# An antibody Fv against a DUF2489 domain

The binder covers a mostly helical surface of a DUF2489 domain-containing protein from Burkholderiales. Alanines, a tryptophan and a phenylalanine form a nonpolar patch there, with acidic, basic and small polar side chains nearby.

Target sequence: MMNESESLMRSQLVSLAQAMLNGKLPFLEGAVQVLAIKSRLSGVADRDSDFDAFVAIQSETDHLPLEAQRPLWSPTALAELEPELRRAEEWAKSFAPSACWNLIARFNTSG

Starting Fv: VH: EVQLVQSGAEVKKPGSSVKVSCKASGGSYSAYIDSWVRQAPGQGLEWMGGIFSLNGKANYAQKFQGRVTITADESTSTAYMELSSLRSEDTAVYYCARKVNLPGQHFVSWGQGTLVTVSS VL: NFMLTQPHSVSESPGKTVTISCTRSSGSFRINYVYWYQQRPGSAPTTVIYRNTKRSSGVPDRFSGSIDSSSNSASLTISGLKTEDEADYYCQSEGENFDDVVFGGGTKLTVL

This is the structural model for those sequences.
Amino acid sequence: MMNESESLMRSQLVSLAQAMLNGKLPFLEGAVQVLAIKSRLSGVADRDSDFDAFVAIQSETDHLPLEAQRPLWSPTALAELEPELRRAEEWAKSFAPSACWNLIARFNTSG
Amino acid sequence: EVQLVQSGAEVKKPGSSVKVSCKASGGSYSAYIDSWVRQAPGQGLEWMGGIFSLNGKANYAQKFQGRVTITADESTSTAYMELSSLRSEDTAVYYCARKVNLPGQHFVSWGQGTLVTVSS
Amino acid sequence: NFMLTQPHSVSESPGKTVTISCTRSSGSFRINYVYWYQQRPGSAPTTVIYRNTKRSSGVPDRFSGSIDSSSNSASLTISGLKTEDEADYYCQSEGENFDDVVFGGGTKLTVL
């Protein structure tokens, strides 16, 4: 049985996955947000293969600044990191879309 | 605590191929990189290539490109490395190693090694 | 592609401190992490340090890792040397493609 809070979390999760697939949300950003929602869902195993894709993204890229941290970095440092940020997104794109589609299929309610 | 157990030692003739297996047990994390590393007698560690579990994509060291094939069978939790066109300088111990990156935790686990001897 | 350069050998007496260096030819350890492995004779390697400075589970705190951005080098420091620390030590890092892996040539540590 699903309460309104759970239903909201599932809807938000599907929206995040859709935004990443549509190119409106970077995968590095989306991974953090997906995992924040995972911690608030009931019935998700600790080791879940679709969520683990986002764990991998977060773990491998935790040295790179996200949008919220970028003001703390000098423009020169950000420019030097830009090629790695681009490569990290390209690497994430090689596997995260499959996980996004699976999350949509698993958590999209009747419609 | 992933444990990696490799297939047994092999003796091969030049020109043939060898396929070494690496079976994982323990651990339940689905995102990992399985690498293959060899060590010739008295020499250092040499990376051959690796495979990422979530996309099934293998990358190879330039030296081995075209001779090595790395695959994985998720149903048996087993990775494989096949090296073709063997030469005497391919005599080495071949290791598999698994890298798992978890939030707040990292580890690299190594298999016990597989001796491959290439001799006529 | 890049290279990792280690001294061929180092030696030191029990109870003393040794540092093993690892110099990266291009790129930066600030971006691409270094890992350190110990290999005793006849045995598989084991991980000592991951992500520049973090000790693997079960590794004594007398093992420490560091980086120096000005010289683009990493160091493994072993204090309070014991005869059981006698082994080959390898640094390892990754390149710009996440899956591009390079080992240093290894350093034989002798404890005398």

Numbering runs sequentially along each chain and follows no antibody scheme. Binder residues are marked heavy or light. All structures and binding effects here are model predictions, and experiments might show something different.

## The first loops of both chains

What does light Y33W do, enlarging a CDR-L1 ring that rests against target H63? Predicted binding is weaker, so the starting design remains the running best. The variant has no reliable pose from which to read contacts, though the larger ring may fit poorly where tyrosine sat.

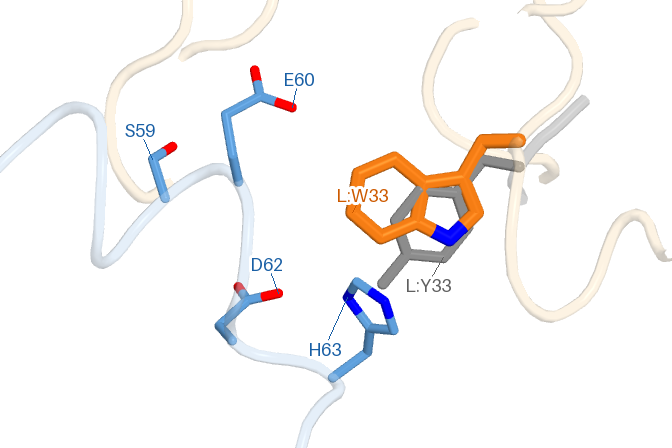
Light Y33W is shown near target S59, E60, D62 and H63, with the old side chain gray, the new one orange and target residues blue. Dashes in these pictures mark polar contacts in a single prediction; the description keeps to bonds found in a majority of the models.

How does heavy S30L + light Y33E fare, when the CDR-H1 serine touches target S49 and hydrogen-bonds to D52, and the tyrosine meets target H63? The pair makes predicted binding much weaker and is dropped. No dependable pose emerges. Losing a hydroxyl or bringing an acid toward an acidic surface could each contribute.

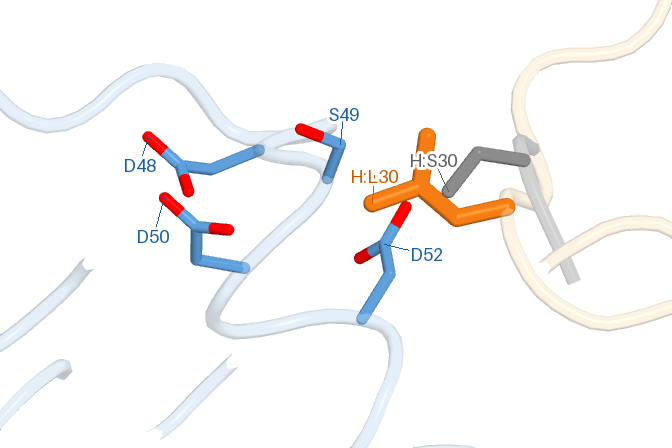
Heavy S30L is laid onto the earlier design's pose beside target D48, S49, D50 and D52.

What follows from trimming CDR-H1 with heavy Y29A + A31G? The tyrosine lies against target R47, D52 and V55 and hydrogen-bonds to the A56 backbone, while the alanine only grazes target D52 and A56. Predicted binding is far weaker, and the starting design stays. The variant cannot be placed with confidence. Removing the broad ring plausibly costs contact, and glycine may also loosen the loop.

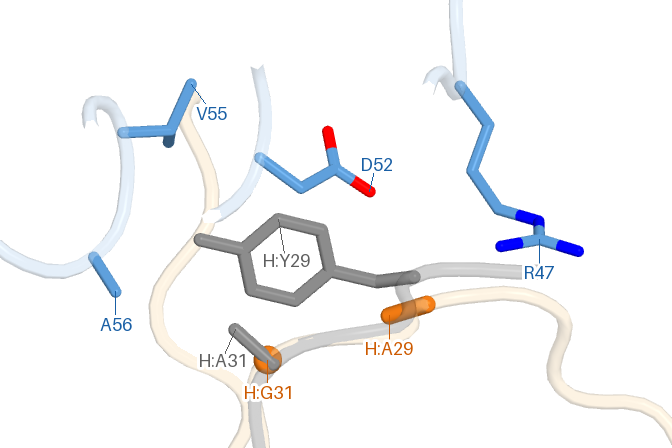
Heavy Y29A + A31G appears with target R47, D52, V55 and A56.

What about heavy S28T + H106E, where the CDR-H1 serine touches target R47 and the CDR-H3 histidine has no lasting target contact? This round gives stronger predicted binding and becomes the running best. Heavy T28 makes a backbone hydrogen bond to target R47, while heavy E106 finds no steady partner. Elsewhere, heavy F52 reaches target A56 and light N97 hydrogen-bonds to target R87, as heavy Y29 leaves target D52 and light E96 leaves target R87. The benefit may come from this resettling, and neither substitution can be credited alone.

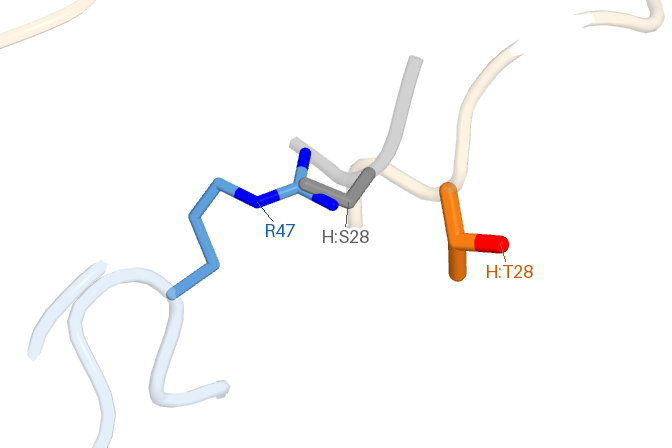
Heavy S28T is shown beside target R47.

## The heavy loops near target F95 and V55

How does the design take heavy N55Q + light I31K? The CDR-H2 asparagine hydrogen-bonds to target S94, and the CDR-L1 isoleucine now leans on target W73. Binding is predicted to be much weaker, so neither change is kept. With no trustworthy pose, the cause is uncertain: a longer amide might overshoot the serine, or lysine might suit a nonpolar contact poorly.

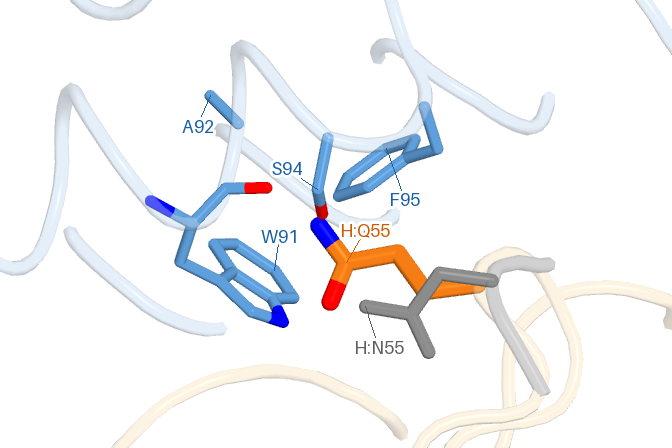
Heavy N55Q is laid onto the earlier design's pose near target W91, A92, S94 and F95.

What happens when heavy I33R + P103E introduces opposite charges? The CDR-H1 isoleucine just brushes target E60, and the CDR-H3 proline sits against target V55. Predicted binding grows stronger, and both substitutions join the running best. Heavy E103 keeps the V55 contact and adds a salt bridge to target K38. Heavy R33 only skims target W91, and heavy F52 loses target A56. The new charge pair is a plausible reason, although the arginine may contribute too.

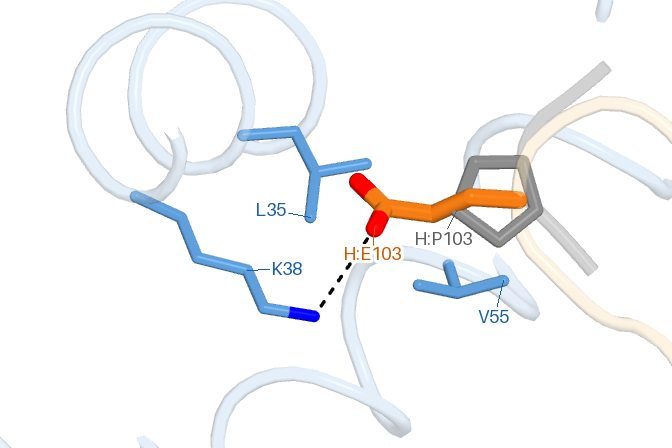
Heavy P103E appears with target L35, K38 and V55.

Where does heavy L102T + E103Y lead, given that the leucine hardly reaches target V55 while the glutamate touches it and pairs with target K38? It leads to weaker predicted binding and is set aside. Heavy T102 remains marginal, and heavy Y103 holds no steady contact. Light Y33 gains contact with target H63, but heavy S30 loses its bond to target D52. The missing salt bridge probably explains part of the decline.

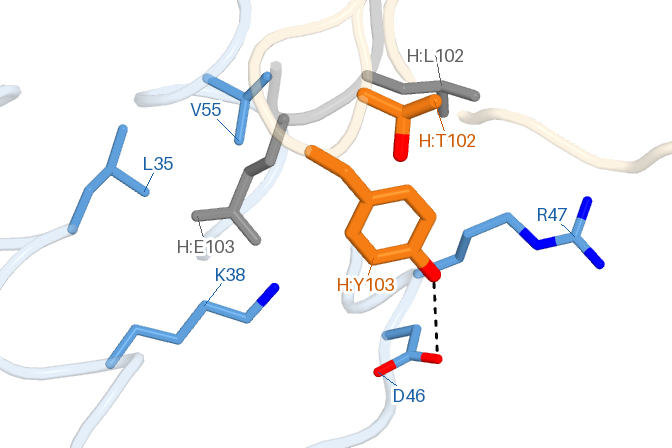
Heavy L102T + E103Y is shown with target L35, K38, D46, R47 and V55.

What is the effect of heavy L54F + light E96D? The CDR-H2 leucine nestles against target A53 and F95, and the CDR-L3 glutamate touches target E84. Predicted binding turns far weaker, leaving the running best as it was. The pose is unresolved. A rigid ring may crowd the leucine's space, but the shortened acid cannot be ruled out.

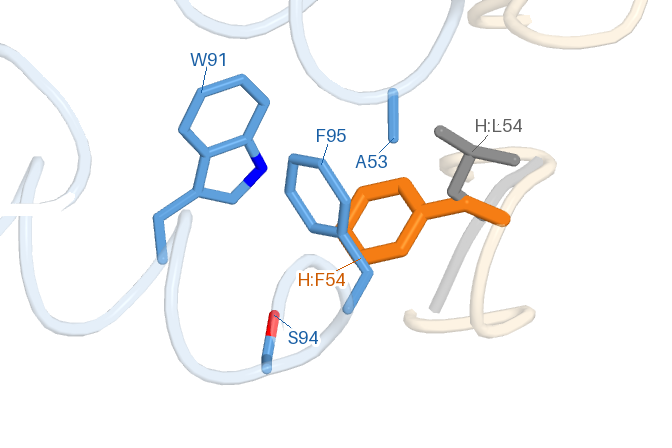
Heavy L54F is laid onto the earlier design's pose beside target A53, W91, S94 and F95.

## Polar contacts and their neighbours

What does light R51Y + N97E change? The CDR-L2 arginine forms a salt bridge with target D62 and hydrogen-bonds to the S59 backbone, while the CDR-L3 asparagine touches and hydrogen-bonds to target R87. Much weaker binding is predicted, and the pair is discarded. Light Y51 hydrogen-bonds to target S59 but loses D62, and light E97 gains a salt bridge to target R87. The new charge pair apparently cannot replace what was given up.

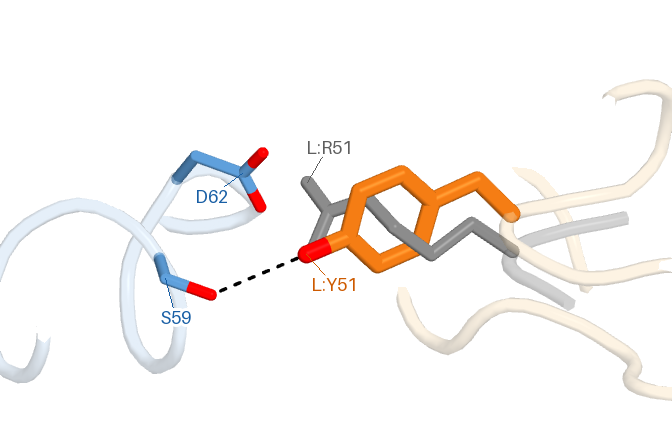
Light R51Y appears beside target S59 and D62.

How does heavy S30L behave alone, replacing the serine that touches target S49 and hydrogen-bonds to D52? Predicted binding is weaker, so serine stays. Leucine still meets target S49 but cannot make the bond, and heavy F52 regains target A56. This polar spot seems to prefer a small polar side chain, consistent with the earlier round that included this substitution.

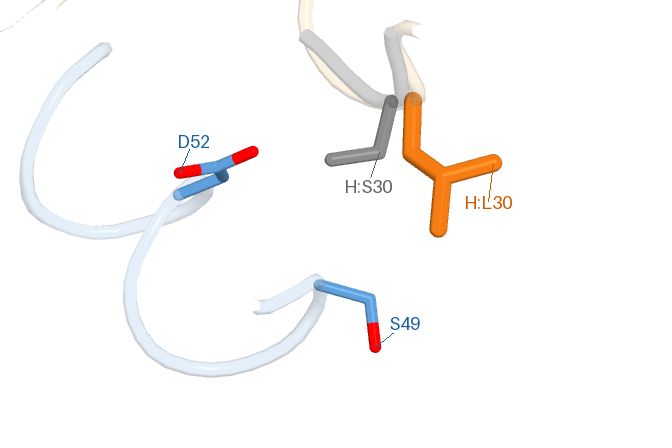
Heavy S30L is shown with target S49 and D52.

What comes of heavy R33I + L54V, when the arginine only grazes target W91 and the leucine lies against target A53 and F95? Predicted binding comes out far weaker, and the running best holds. The restored isoleucine contacts target E60, and valine keeps both of leucine's partners. Light Y33 also gains target H63, and light R51 adds a hydrogen bond to target S59. These contacts do not explain the loss. Valine may fill the space less well, or arginine's charge may help near the acidic surface.

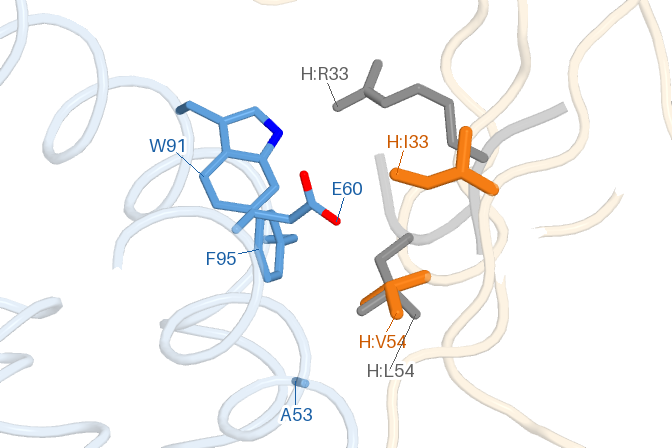
Heavy R33I + L54V appears with target A53, E60, W91 and F95.

How does heavy E103S + light N97D compare? The glutamate pairs with target K38 and touches V55, and the asparagine rests on target R87 with a hydrogen bond. The variant has weaker predicted binding and is not carried forward. Heavy S103 scarcely reaches target V55, while light D97 forms a salt bridge with target R87. Light R51 gains a bond to target S59, and heavy S30 loses its bond to target D52. Losing the K38 pairing is again a likely cost, though an acid at light 97 may itself be unhelpful.

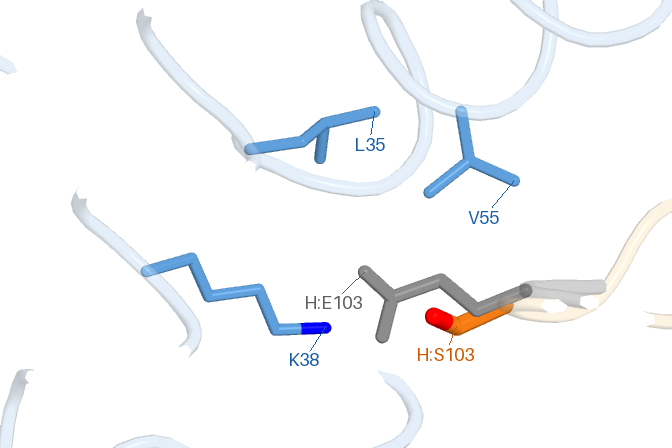
Heavy E103S is shown near target L35, K38 and V55.

What does heavy N101L do to a CDR-H3 position that contacts target A56 and S59 and hydrogen-bonds to the latter? Predicted binding is essentially unchanged, and the asparagine is retained. Leucine lies against target A56, S59 and E60, so wider packing may offset the lost hydrogen bond.

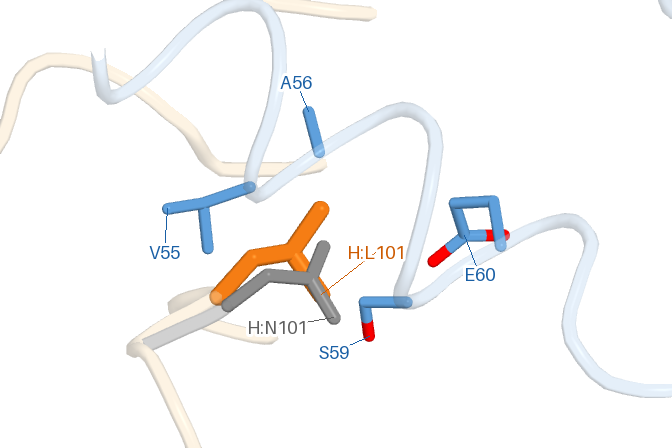
Heavy N101L appears with target V55, A56, S59 and E60.

And heavy N55I + K99H, where the asparagine touches and hydrogen-bonds to target S94 and the CDR-H3 lysine forms a salt bridge with target E60? Here predicted binding is weaker, and both substitutions are dropped. The binder adopts a different pose, with heavy I55 against target D52, A53 and F95 and heavy H99 lacking a steady partner. The original polar contacts may have helped set its orientation.

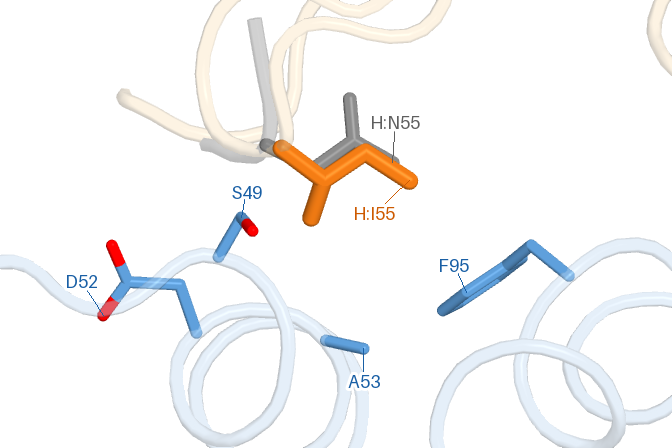
Heavy N55I is shown near target S49, D52, A53 and F95, with the old binder laid onto the new pose.

## The light loops near target H63 and W91

What happens with light N32Y, at a CDR-L1 asparagine that only brushes target H63 and E84? Predicted binding is stronger, making this the running best. The tyrosine rests on target H63 and hydrogen-bonds to E84, so its length probably turns marginal contacts into useful ones. Heavy F52 regains target A56. Heavy S30 loses its bond to target D52, which suggests that bond is dispensable.

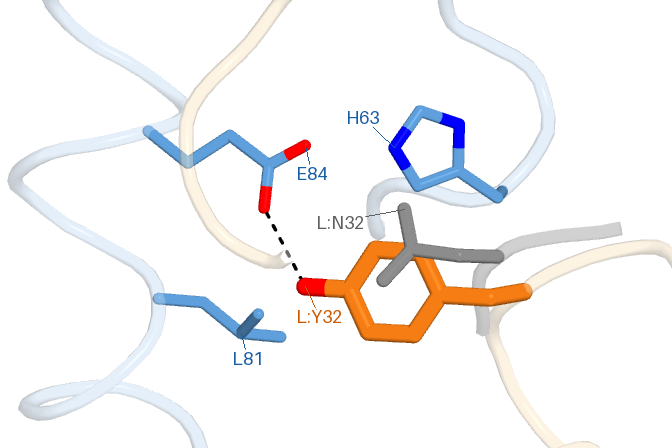
Light N32Y appears with target H63, L81 and E84.

How does light Y32W fare in place of that ring on target H63 and its bond to E84? Tryptophan gives weaker predicted binding, so tyrosine stays. The new ring touches both target residues without the hydrogen bond. Farther away, heavy S30 bonds to target D52 and heavy A31 touches it, while heavy Y29 loses a bond to target R47. The comparison suggests that tyrosine's hydroxyl matters along with its ring.

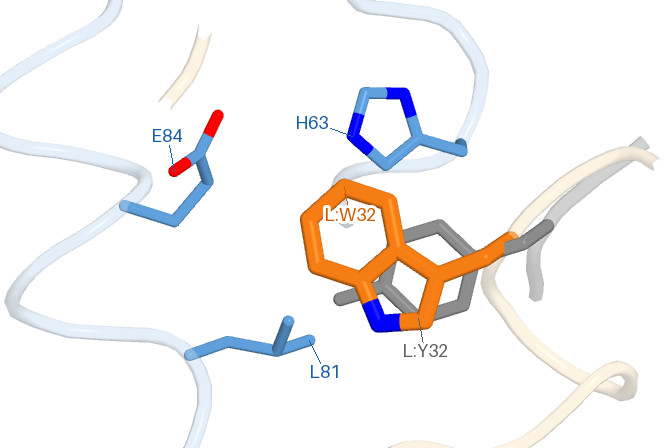
Light Y32W is shown beside target H63, L81 and E84.

What results from light Y32N + F98N? The tyrosine engages target H63 and E84, and the CDR-L3 phenylalanine lies against target T61, A88 and W91. Predicted binding becomes much weaker, and the pair is rejected. Light N32 returns to glancing contact, and light N98 has no stable partner. Light I31 also leaves target H63, light N97 loses its bond to target R87, and light E94 is no longer near the like-charged target E60. Undoing the tyrosine should cost its earlier gain, and the larger drop suggests the phenylalanine matters as well.

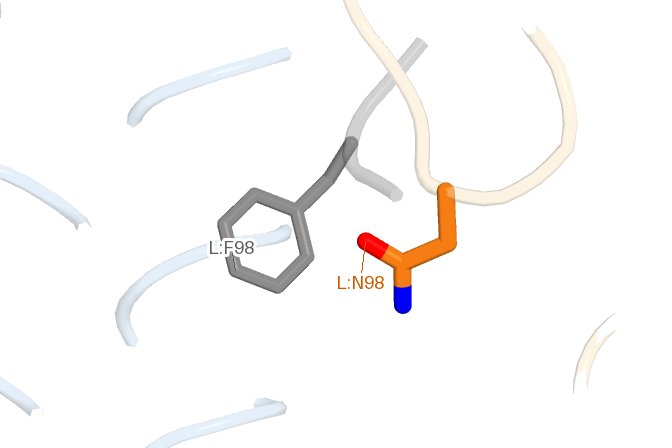
Light F98N is shown with the old binder laid onto the new pose and no target residue near enough to draw.

## The whole interface

The overall best design carries heavy S28T + I33R + P103E + H106E and light N32Y. Its predicted binding is much stronger than that of the starting design, and its interface is modelled with confidence.

Final Fv: VH: EVQLVQSGAEVKKPGSSVKVSCKASGGTYSAYRDSWVRQAPGQGLEWMGGIFSLNGKANYAQKFQGRVTITADESTSTAYMELSSLRSEDTAVYYCARKVNLEGQEFVSWGQGTLVTVSS VL: NFMLTQPHSVSESPGKTVTISCTRSSGSFRIYYVYWYQQRPGSAPTTVIYRNTKRSSGVPDRFSGSIDSSSNSASLTISGLKTEDEADYYCQSEGENFDDVVFGGGTKLTVL

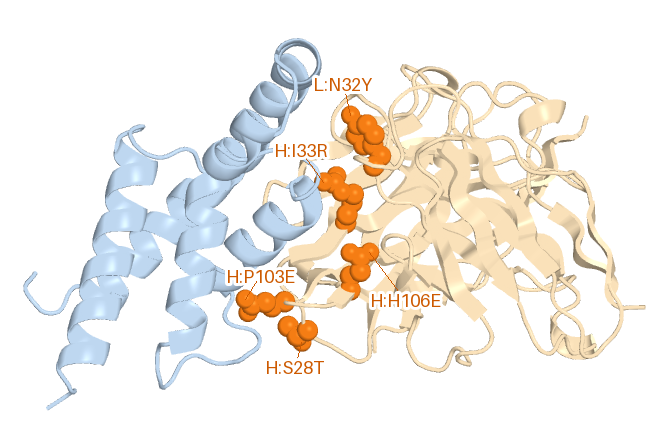
The final complex shows the target in pale blue and the binder in pale orange, with side chains that differ from the start as orange spheres.

The predictions favor nonpolar cover for the patch around target W91 and F95, supplied by rings at heavy F52 and light F98 and by leucine at heavy 54. They also favor complementary charges: heavy K99 with target E60, heavy E103 with target K38, and light R51 with target D62. These preferences rest on modelled contacts and paired substitutions, and heavy F52 was never varied.

The clearest single gain is tyrosine at light 32, which reaches both target H63 and E84. Tyrosines also appear suited to light 33, now against target D62, and heavy 29, against target R47. Small polar side chains are favored at heavy S30 and N55, while heavy 101 accepts either asparagine or leucine.

The predictions argue against tryptophan at light 32 or 33 and leucine at heavy 30. More tentatively, they discourage resizing heavy L54, stripping away contacting rings, or giving up an existing salt bridge for a new one to target R87.